Reshaping a minibinder against a Flavobacterium DUF6705 protein

A tyrosine stands out on one strand of our target, a DUF6705 domain-containing protein from Flavobacterium, and both helices of a 63-residue minibinder lean against it. Acidic side chains, hydrophobic patches and exposed loops fill out the site.

The target sequence: MKKIFILGFIILSTISCRAQTIVPVEKMGDYIDAGNGIPDNTYLKDVNNLLTKYVGTWKGNYQGKDYTLYISKTTSKYETITRDRLLIRYLITSSNGSVLENTQSIPDNSPYIISGSYFNKDLTSYALDFAGKNSQCGNLGTVFIRTKNAANTLMSLGFEPDRIMISEETCPGFKLAELTFPRNNSIMLTKQ

The starting binder: MFSKSERRNKLFRQIKEAIEELEKAKEKKKFSPELFLKAKRILNLLGNTAEAQEYRKRLKEII

This is the structural model for those sequences.
Amino acid sequence: MKKIFILGFIILSTISCRAQTIVPVEKMGDYIDAGNGIPDNTYLKDVNNLLTKYVGTWKGNYQGKDYTLYISKTTSKYETITRDRLLIRYLITSSNGSVLENTQSIPDNSPYIISGSYFNKDLTSYALDFAGKNSQCGNLGTVFIRTKNAANTLMSLGFEPDRIMISEETCPGFKLAELTFPRNNSIMLTKQ
Amino acid sequence: MFSKSERRNKLFRQIKEAIEELEKAKEKKKFSPELFLKAKRILNLLGNTAEAQEYRKRLKEII
């Protein structure tokens, strides 16, 4: 009786509620650059609304293509780490309305979702991971978004492709992929 | 029941497996964007420890 009670009490004591530490989500960059990683049971939360300002639908045009971005904020957990992050889905159409690329229906856990990672040091831009069509042939890298006015109705999107080694096996004819987002110039988008 | 060392060990096992798989693919002149992004994301959670820096270096050599 007492032995069973003591064992049950010990097990229950070790399963106690974990305390969660709330940290502003913009601290993610500090953890990446230095320190011992993100502590267990940390919630990197958008307490200062630095992510929320991007949420919505954004439209822009660049070199004859119409870009529609669908930006949402989600809270995700990986092991003991919880964090707020942006997800971006997109629709790209040609000037005649033909659909060039469309990720509107991919799930949040798709490897091809554009998924937020960190803010830059002055907190003016947000970096997201991108893998797109033919990503093994160079359509892979980092998307950077930044609001451009006090009303948060204008946004720029930049893209920095990863420098990957291509081979005939991965990229027949050594042909680099057409980039989903331009590497040399930002796309300007207006919030709808 | 959670232990900080158990969780860190799990994350380090996951990054080790991902990096090794990426390295094996590279030997065959192949590349998995999905696995590459998974590795980047795990490394961001591990921060900039000495062990994590070694995996960051190995990941950089994949591309």
């Amino acid at each position: 009786m007492k032995k069973i009670f003591i064992l049950g009490f010990i097990i229950l004591s070790t399963i106690s509620c974990r305390a969660q530490t709330i940290v502003p989500v913009e601290k993610m960059g500090d953890y990446i650059d230095a320190g011992n990683g993100i502590p267990d049971n940390t919630y990197l939360k958008d307490v200062n609304n630095l992510l929320t300002k991007y949420v919505g639908t954004w439209k822009g045009n660049y070199q004859g293509k119409d870009y529609t971005l669908y930006i949402s904020k989600t809270t995700s957990k990986y092991e003991t780490i919880t964090r707020d992050r942006l997800l971006i889905r997109y629709l790209i159409t040609s000037s005649n309305g033909s659909v060039l690329e469309n990720t509107q229906s991919i799930p949040d856990n798709s490897p091809y979702i554009i998924s937020g990672s960190y803010f830059n040091k002055d907190l003016t831009s947000y970096a997201l991971d991108f893998a797109g069509k033919n990503s093994q042939c160079g359509n892979l890298g980092t998307v950077f978004i930044r609001t451009k006015n006090a009303a948060n109705t204008l946004m720029s999107l930049g893209f920095e492709p990863d420098r990957i080694m291509i081979s005939e096996e991965t990229c027949p004819g050594f042909k680099l992929a057409e980039l989903t987002f331009p590497r040399n110039n930002s796309i300007m988008l207006t919030k709808q | 029941m959670f232990s900080k060392s158990e969780r860190r060990n799990k994350l380090f096992r996951q990054i080790k497996e991902a990096i090794e798989e990426l390295e094996k693919a590279k030997e065959k002149k192949k590349f998995s964007p999905e696995l590459f992004l998974k590795a980047k994301r795990i490394l961001n959670l591990l921060g900039n420890t000495a062990e994590a820096q070694e995996y960051r270096k190995r990941l950089k050599e994949i591309i």

Every structure and effect here is predicted by a model, and none has been checked by experiment. Each round mutates the parent sequence, meaning the best design so far. Mutated residues are always the binder's, and the partners they touch are the target's.

We begin with S3H, K10D and L45V. Ser3 grazes the target's Asp40, Lys10 forms a salt bridge with Glu79, and Leu45 rests on Tyr78 and Ile81 while bonding backbone to backbone with Ile38. Predicted binding is much weaker, and no reliable pose emerges. Aspartate may repel Glu79, and valine may be too short to reach the tyrosine.

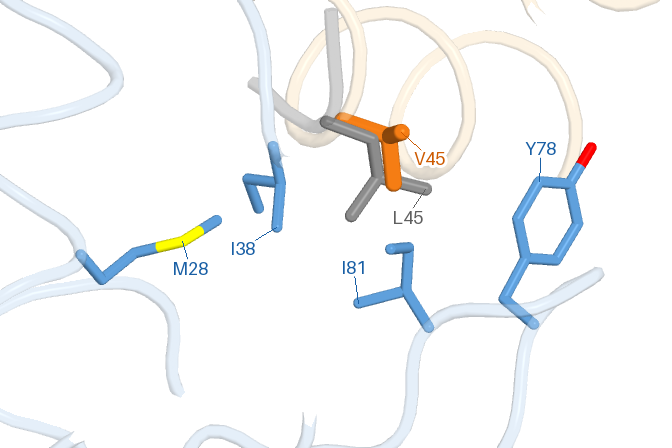
L45V beside target Ile38, Tyr78 and Ile81, with the old side chain gray, the new one orange and target residues blue. The close-ups each come from a single predicted structure, whose polar contacts are dashed; the discussion ignores those that don't recur across predictions.

Round two brings K4M and T49S. Lys4 brushes Asp40, and Thr49, just past the second helix, sits against Asn36. Predicted affinity rises sharply, and this becomes the parent sequence. Met4 has no steady contact here, while Ser49 gains a backbone hydrogen bond with Gly35. Losing threonine's branch may let the loops settle together, though either mutation could be responsible.

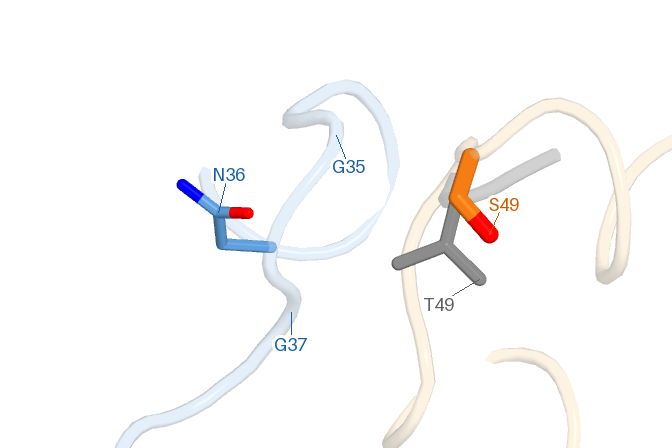
T49S next to target Gly35, Asn36 and Gly37.

Next come R7V, P33A and R41P. Arg7 lies against Asp40 and Thr80, Pro33 meets Ser135 and Gln136, and Arg41 pairs with Asp129. Predicted binding is greatly reduced, leaving the placement uncertain. Proline at 41 removes a charge and probably distorts the second helix.

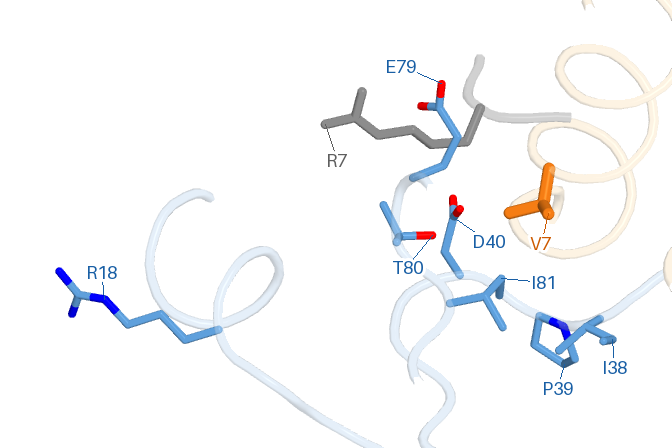
R7V near target Asp40, Glu79 and Thr80.

L45F and L46H alter the end of that helix, where the leucines bond through their backbones to Ile38 and Gly37, respectively, and Leu45 touches Tyr78. Predicted affinity falls steeply. There is no dependable structure, but the two rings together might disturb this backbone pairing.

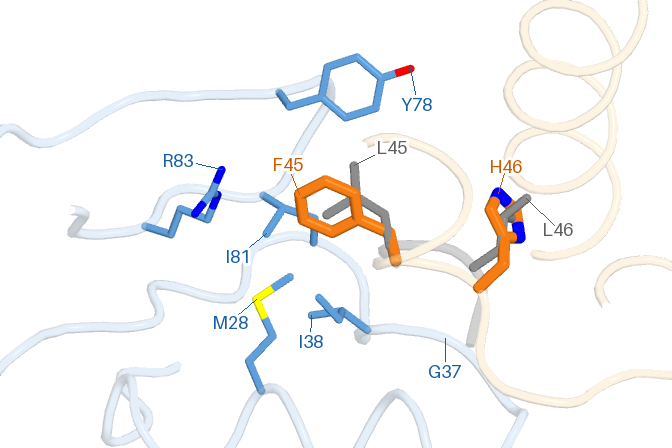
L45F and L46H with target Gly37, Ile38 and Tyr78.

Round five combines R41K and I63F. Arg41 bridges to Asp129, and the terminal Ile63 lies along Asp162, Arg163 and Ile164. The result is much weaker predicted binding. Lys41 hydrogen-bonds to Ser115 and sits near the target's positive Arg85, while Phe63 packs only on Ile164. Keeping a charge evidently need not keep a salt bridge, although both mutations may contribute.

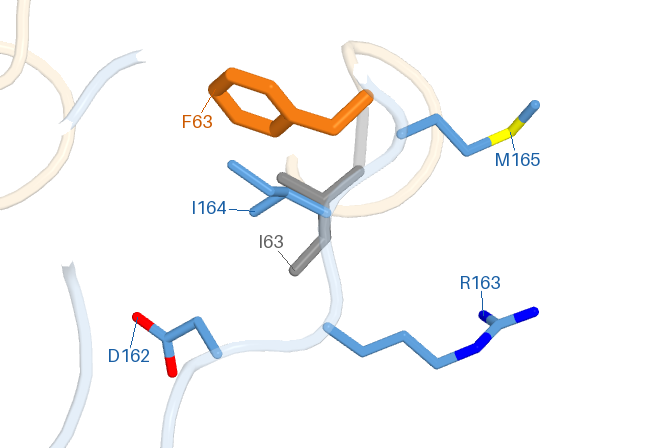
I63F alongside target Asp162 through Met165.

Now take L11V, E34R and L46E. Leu11 touches Tyr78, Glu34 touches Pro111, and Leu46 bonds to Gly37. Predicted binding is sharply reduced. Val11 and Arg34 keep their partners, but Glu46 loses the backbone bond, and the binder's Leu37 leaves Asp129 and Leu140, suggesting a wider loosening.

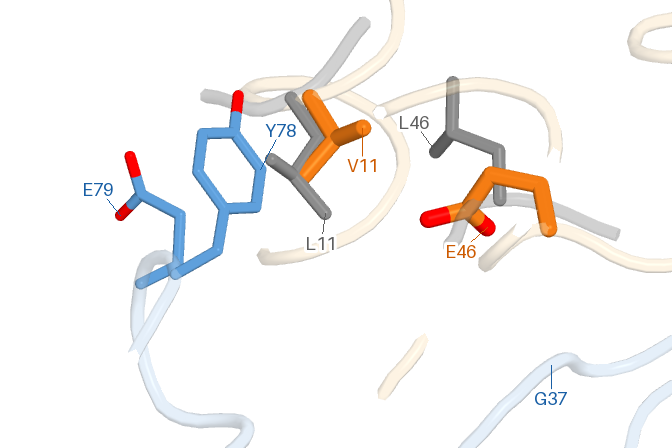
L11V and L46E with target Gly37, Tyr78 and Glu79.

In round seven, K30F replaces a loop lysine that skims Thr170, and I63E replaces the isoleucine beside Asp162 and Ile164. Predicted affinity drops a long way, with no convincing pose. Glutamate plausibly suits neither the acidic neighbor nor the hydrophobic one.

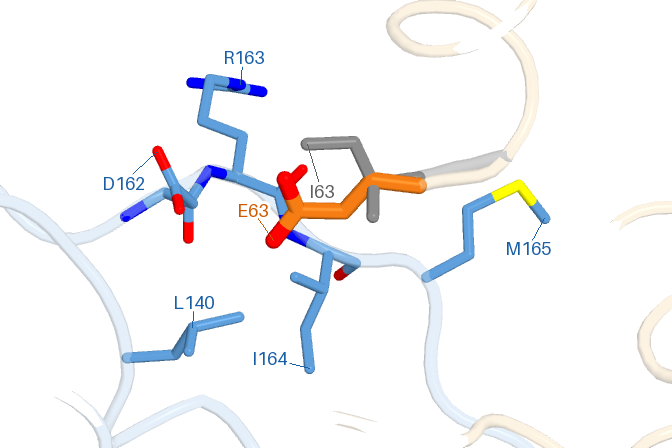
I63E, overlaid on the earlier pose, near target Asp162 and Ile164.

K10M, E34K and K40M follow. In this parent sequence Lys10 pairs with Glu79, Glu34 rests on Pro111, and Lys40 pairs with Asp162. Binding is predicted to be far weaker, and the binder cannot be placed reliably. Methionine cannot form either salt bridge, a likely part of the cost.

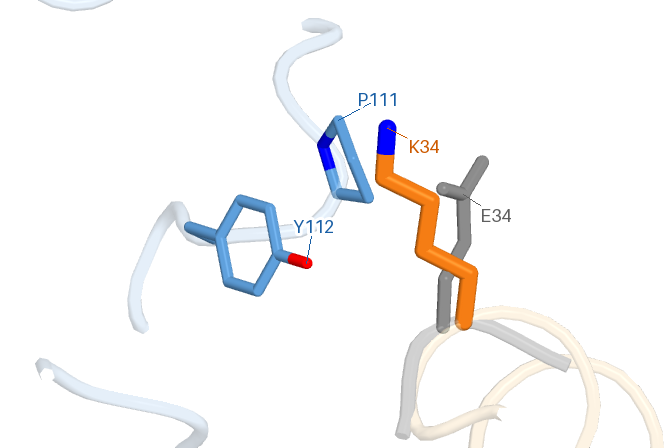
E34K, overlaid on the earlier pose, by target Pro111 and Tyr112.

Round nine tries P33A, K38S and G47R. Pro33 meets Ser135 and Gln136, Lys38 just reaches Tyr78, and Gly47 lies lightly against Tyr31, Ile32 and their neighbors. Predicted binding is heavily reduced. Without a trustworthy pose, we can only suspect that arginine crowds the turn or that proline helps shape the helix's start.

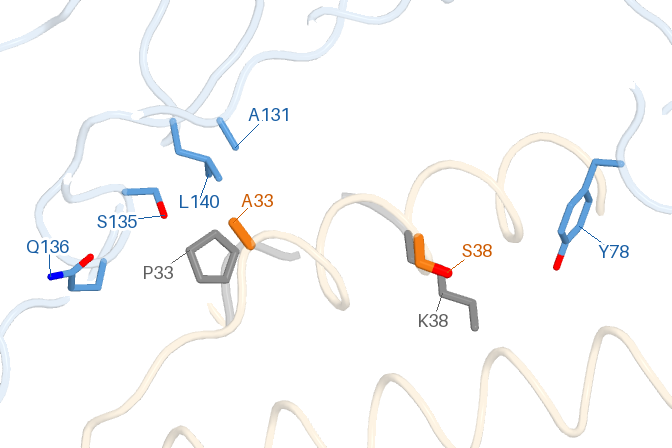
P33A and K38S with target Tyr78, Ser135 and Gln136.

Then we have R7A, K10R and K29G. Arg7 contacts Asp40 and Thr80, Lys10 pairs with Glu79, and the backbone of Lys29 bonds to Ser167. Predicted binding is improved, and all three are carried forward. Ala7 makes little contact, Arg10 keeps the salt bridge, Gly29 keeps the backbone bond, and the binder's Lys30 now meets Glu169. Glycine may ease the loop into place, but its effect is not isolated.

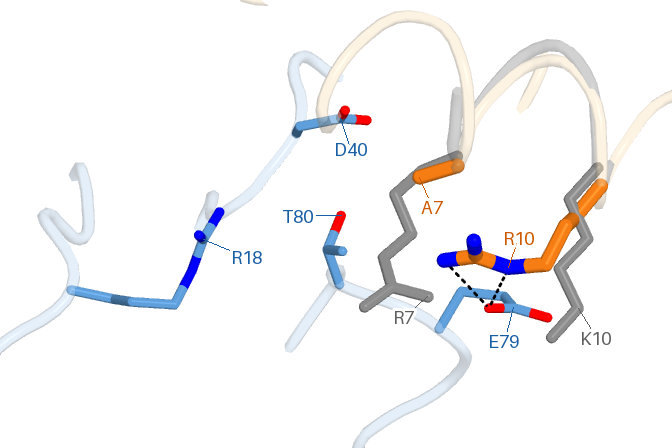
R7A and K10R near target Asp40, Glu79 and Thr80.

Round eleven pairs Q14E with E34A. Gln14, on the first helix, hydrogen-bonds to Tyr78 and Glu79, and Glu34 touches Pro111. We see a large fall in predicted affinity. Ala34 still reaches Pro111 and Glu14 still bonds to Tyr78, but Glu79 now faces a like charge, which probably repels it.

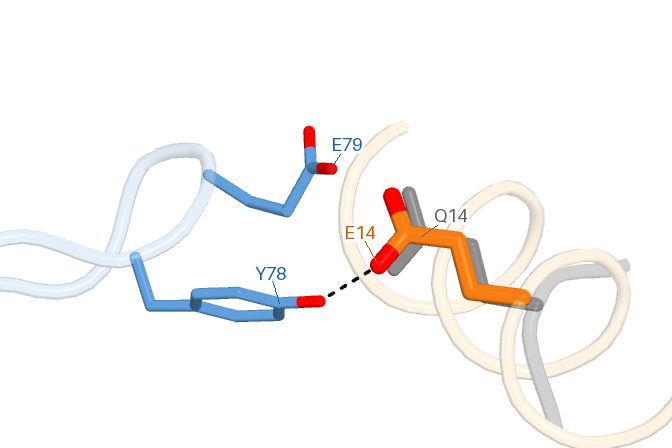
Q14E facing target Tyr78 and Glu79.

E34L and N44Q change Pro111's partner and an asparagine that rests on Ile32 and bonds to Ser117. Predicted binding is much weaker, with no credible pose. The longer glutamine may overshoot the serine, and losing Glu34 may also matter.

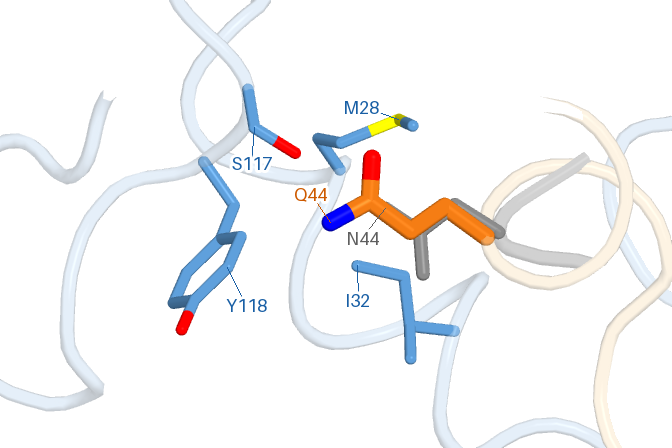
N44Q, overlaid on the earlier pose, near target Ile32 and Ser117.

Round thirteen introduces L11M, L45F and I63L. Both leucines touch Tyr78, and Ile63 touches Ile164. Predicted binding is essentially unchanged, so the parent sequence stays. Met11 keeps its partners, Phe45 spreads onto Met28, Ile38 and Arg83, and Leu63 adds Asp162 and Met165. Lost contacts with the target's Ser167 and Glu169 may offset these gains. Since phenylalanine can fit, L46H looks the likelier problem in round four.

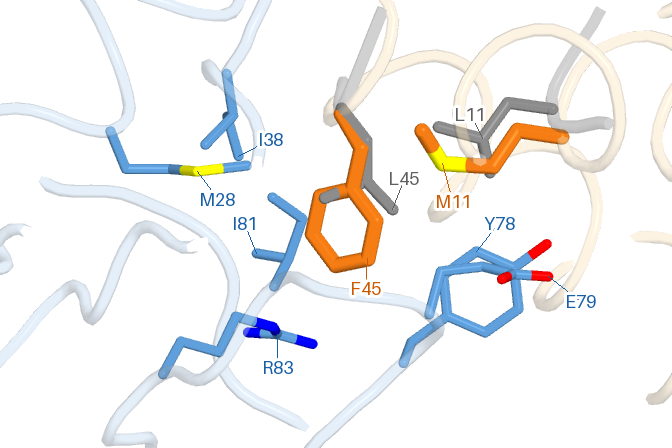
L45F and L11M among target Met28, Ile38, Tyr78 and Arg83.

Consider S3F, R8Y and I63L. Ser3 grazes Asp40, Arg8 bonds to the backbone of Asn36, and Ile63 rests on Ile164. Predicted affinity falls sharply. Phe3 finds no lasting partner, Tyr8 bonds to Gly35 instead, and Leu63 retains Ile164. The first helix may shift unfavorably, but the contacts offer no clear explanation.

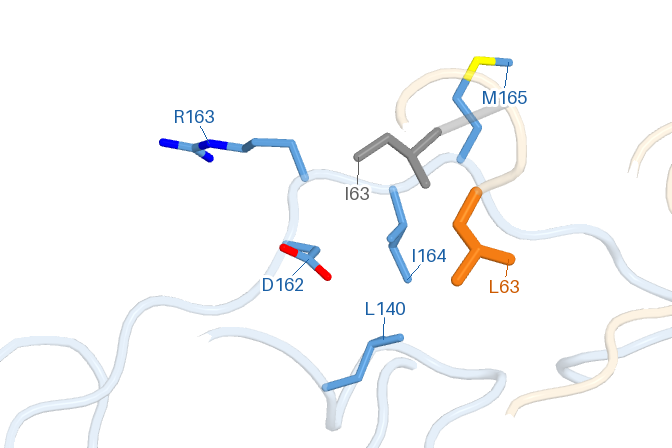
I63L with target Leu140, Ile164 and Met165.

Round fifteen joins L11M, where leucine meets Tyr78 and Glu79, with E34A, where glutamate meets Pro111. Predicted binding is greatly reduced and the pose is uncertain. Methionine is tolerated in round thirteen, so suspicion falls on losing Glu34, though its contacts do not reveal why.

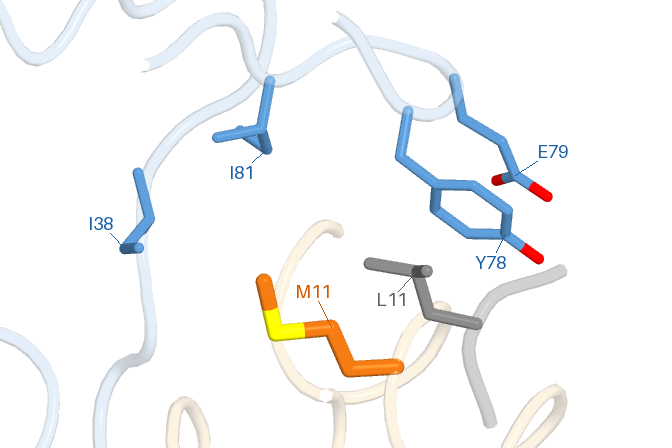
L11M beside target Tyr78 and Glu79.

With R8A, R41M and I63V, we change the partners of the target's Asn36, Asp129 and Ile164. Predicted binding comes out far weaker. Val63 holds on to Ile164, but Ala8 loses the hydrogen bond and Met41 trades the salt bridge for contact with Tyr78. The missing arginines are the likely cause.

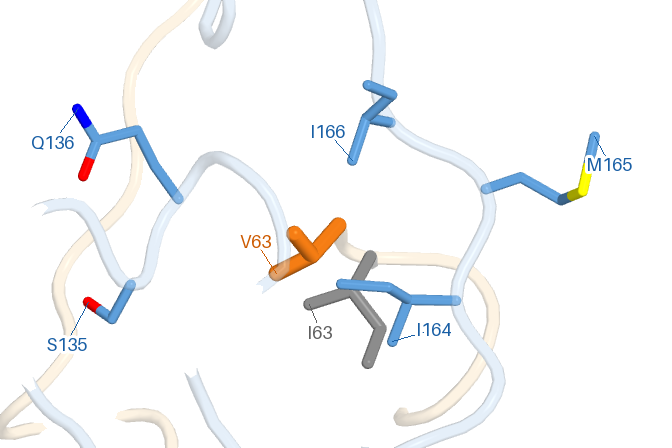
I63V near target Ile164 and Met165, with the old binder overlaid on the new pose.

The best design comes from round ten and carries K4M, R7A, K10R, K29G and T49S, with much stronger predicted binding than the start.

Its sequence: MFSMSEARNRLFRQIKEAIEELEKAKEKGKFSPELFLKAKRILNLLGNSAEAQEYRKRLKEII

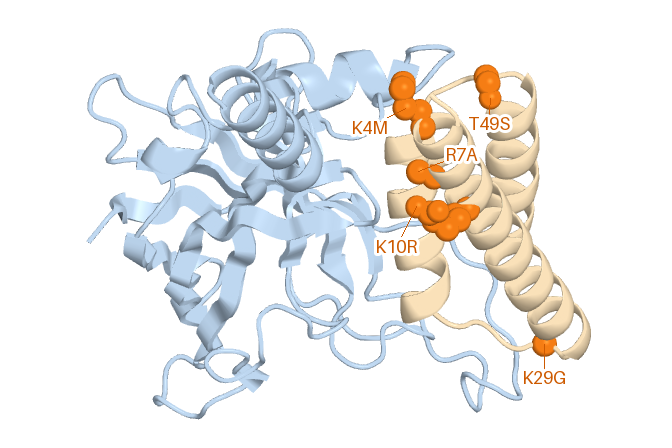
The final complex, with the target pale blue, the binder pale orange and side chains that differ from the start as orange spheres.

So what does this target want? The predictions favor hydrophobic side chains at binder positions 11, 42 and 45 around the target's Tyr78, with neutral Gln14 bonding to it. They favor another hydrophobic group, the binder's Phe31, Phe36, Leu37 and Ile63, across the target's Leu140 and Ile164. Positive side chains meet the target's acids, Arg10 at Glu79, and Lys40 and Arg41 at Asp129. The binder's Arg8 and Asn44 supply hydrogen bonds, while its small Gly29 and Ser49 meet target loops through their backbones.

Because mutations always come in groups, the warnings are inferences. The predictions favor keeping Glu34 and Arg41, since every variant replacing either fares much worse. They also argue against acids at binder positions 10, 14 and 63, proline within the second helix, and charge or extra bulk at 46 and 47, where the two backbones draw close.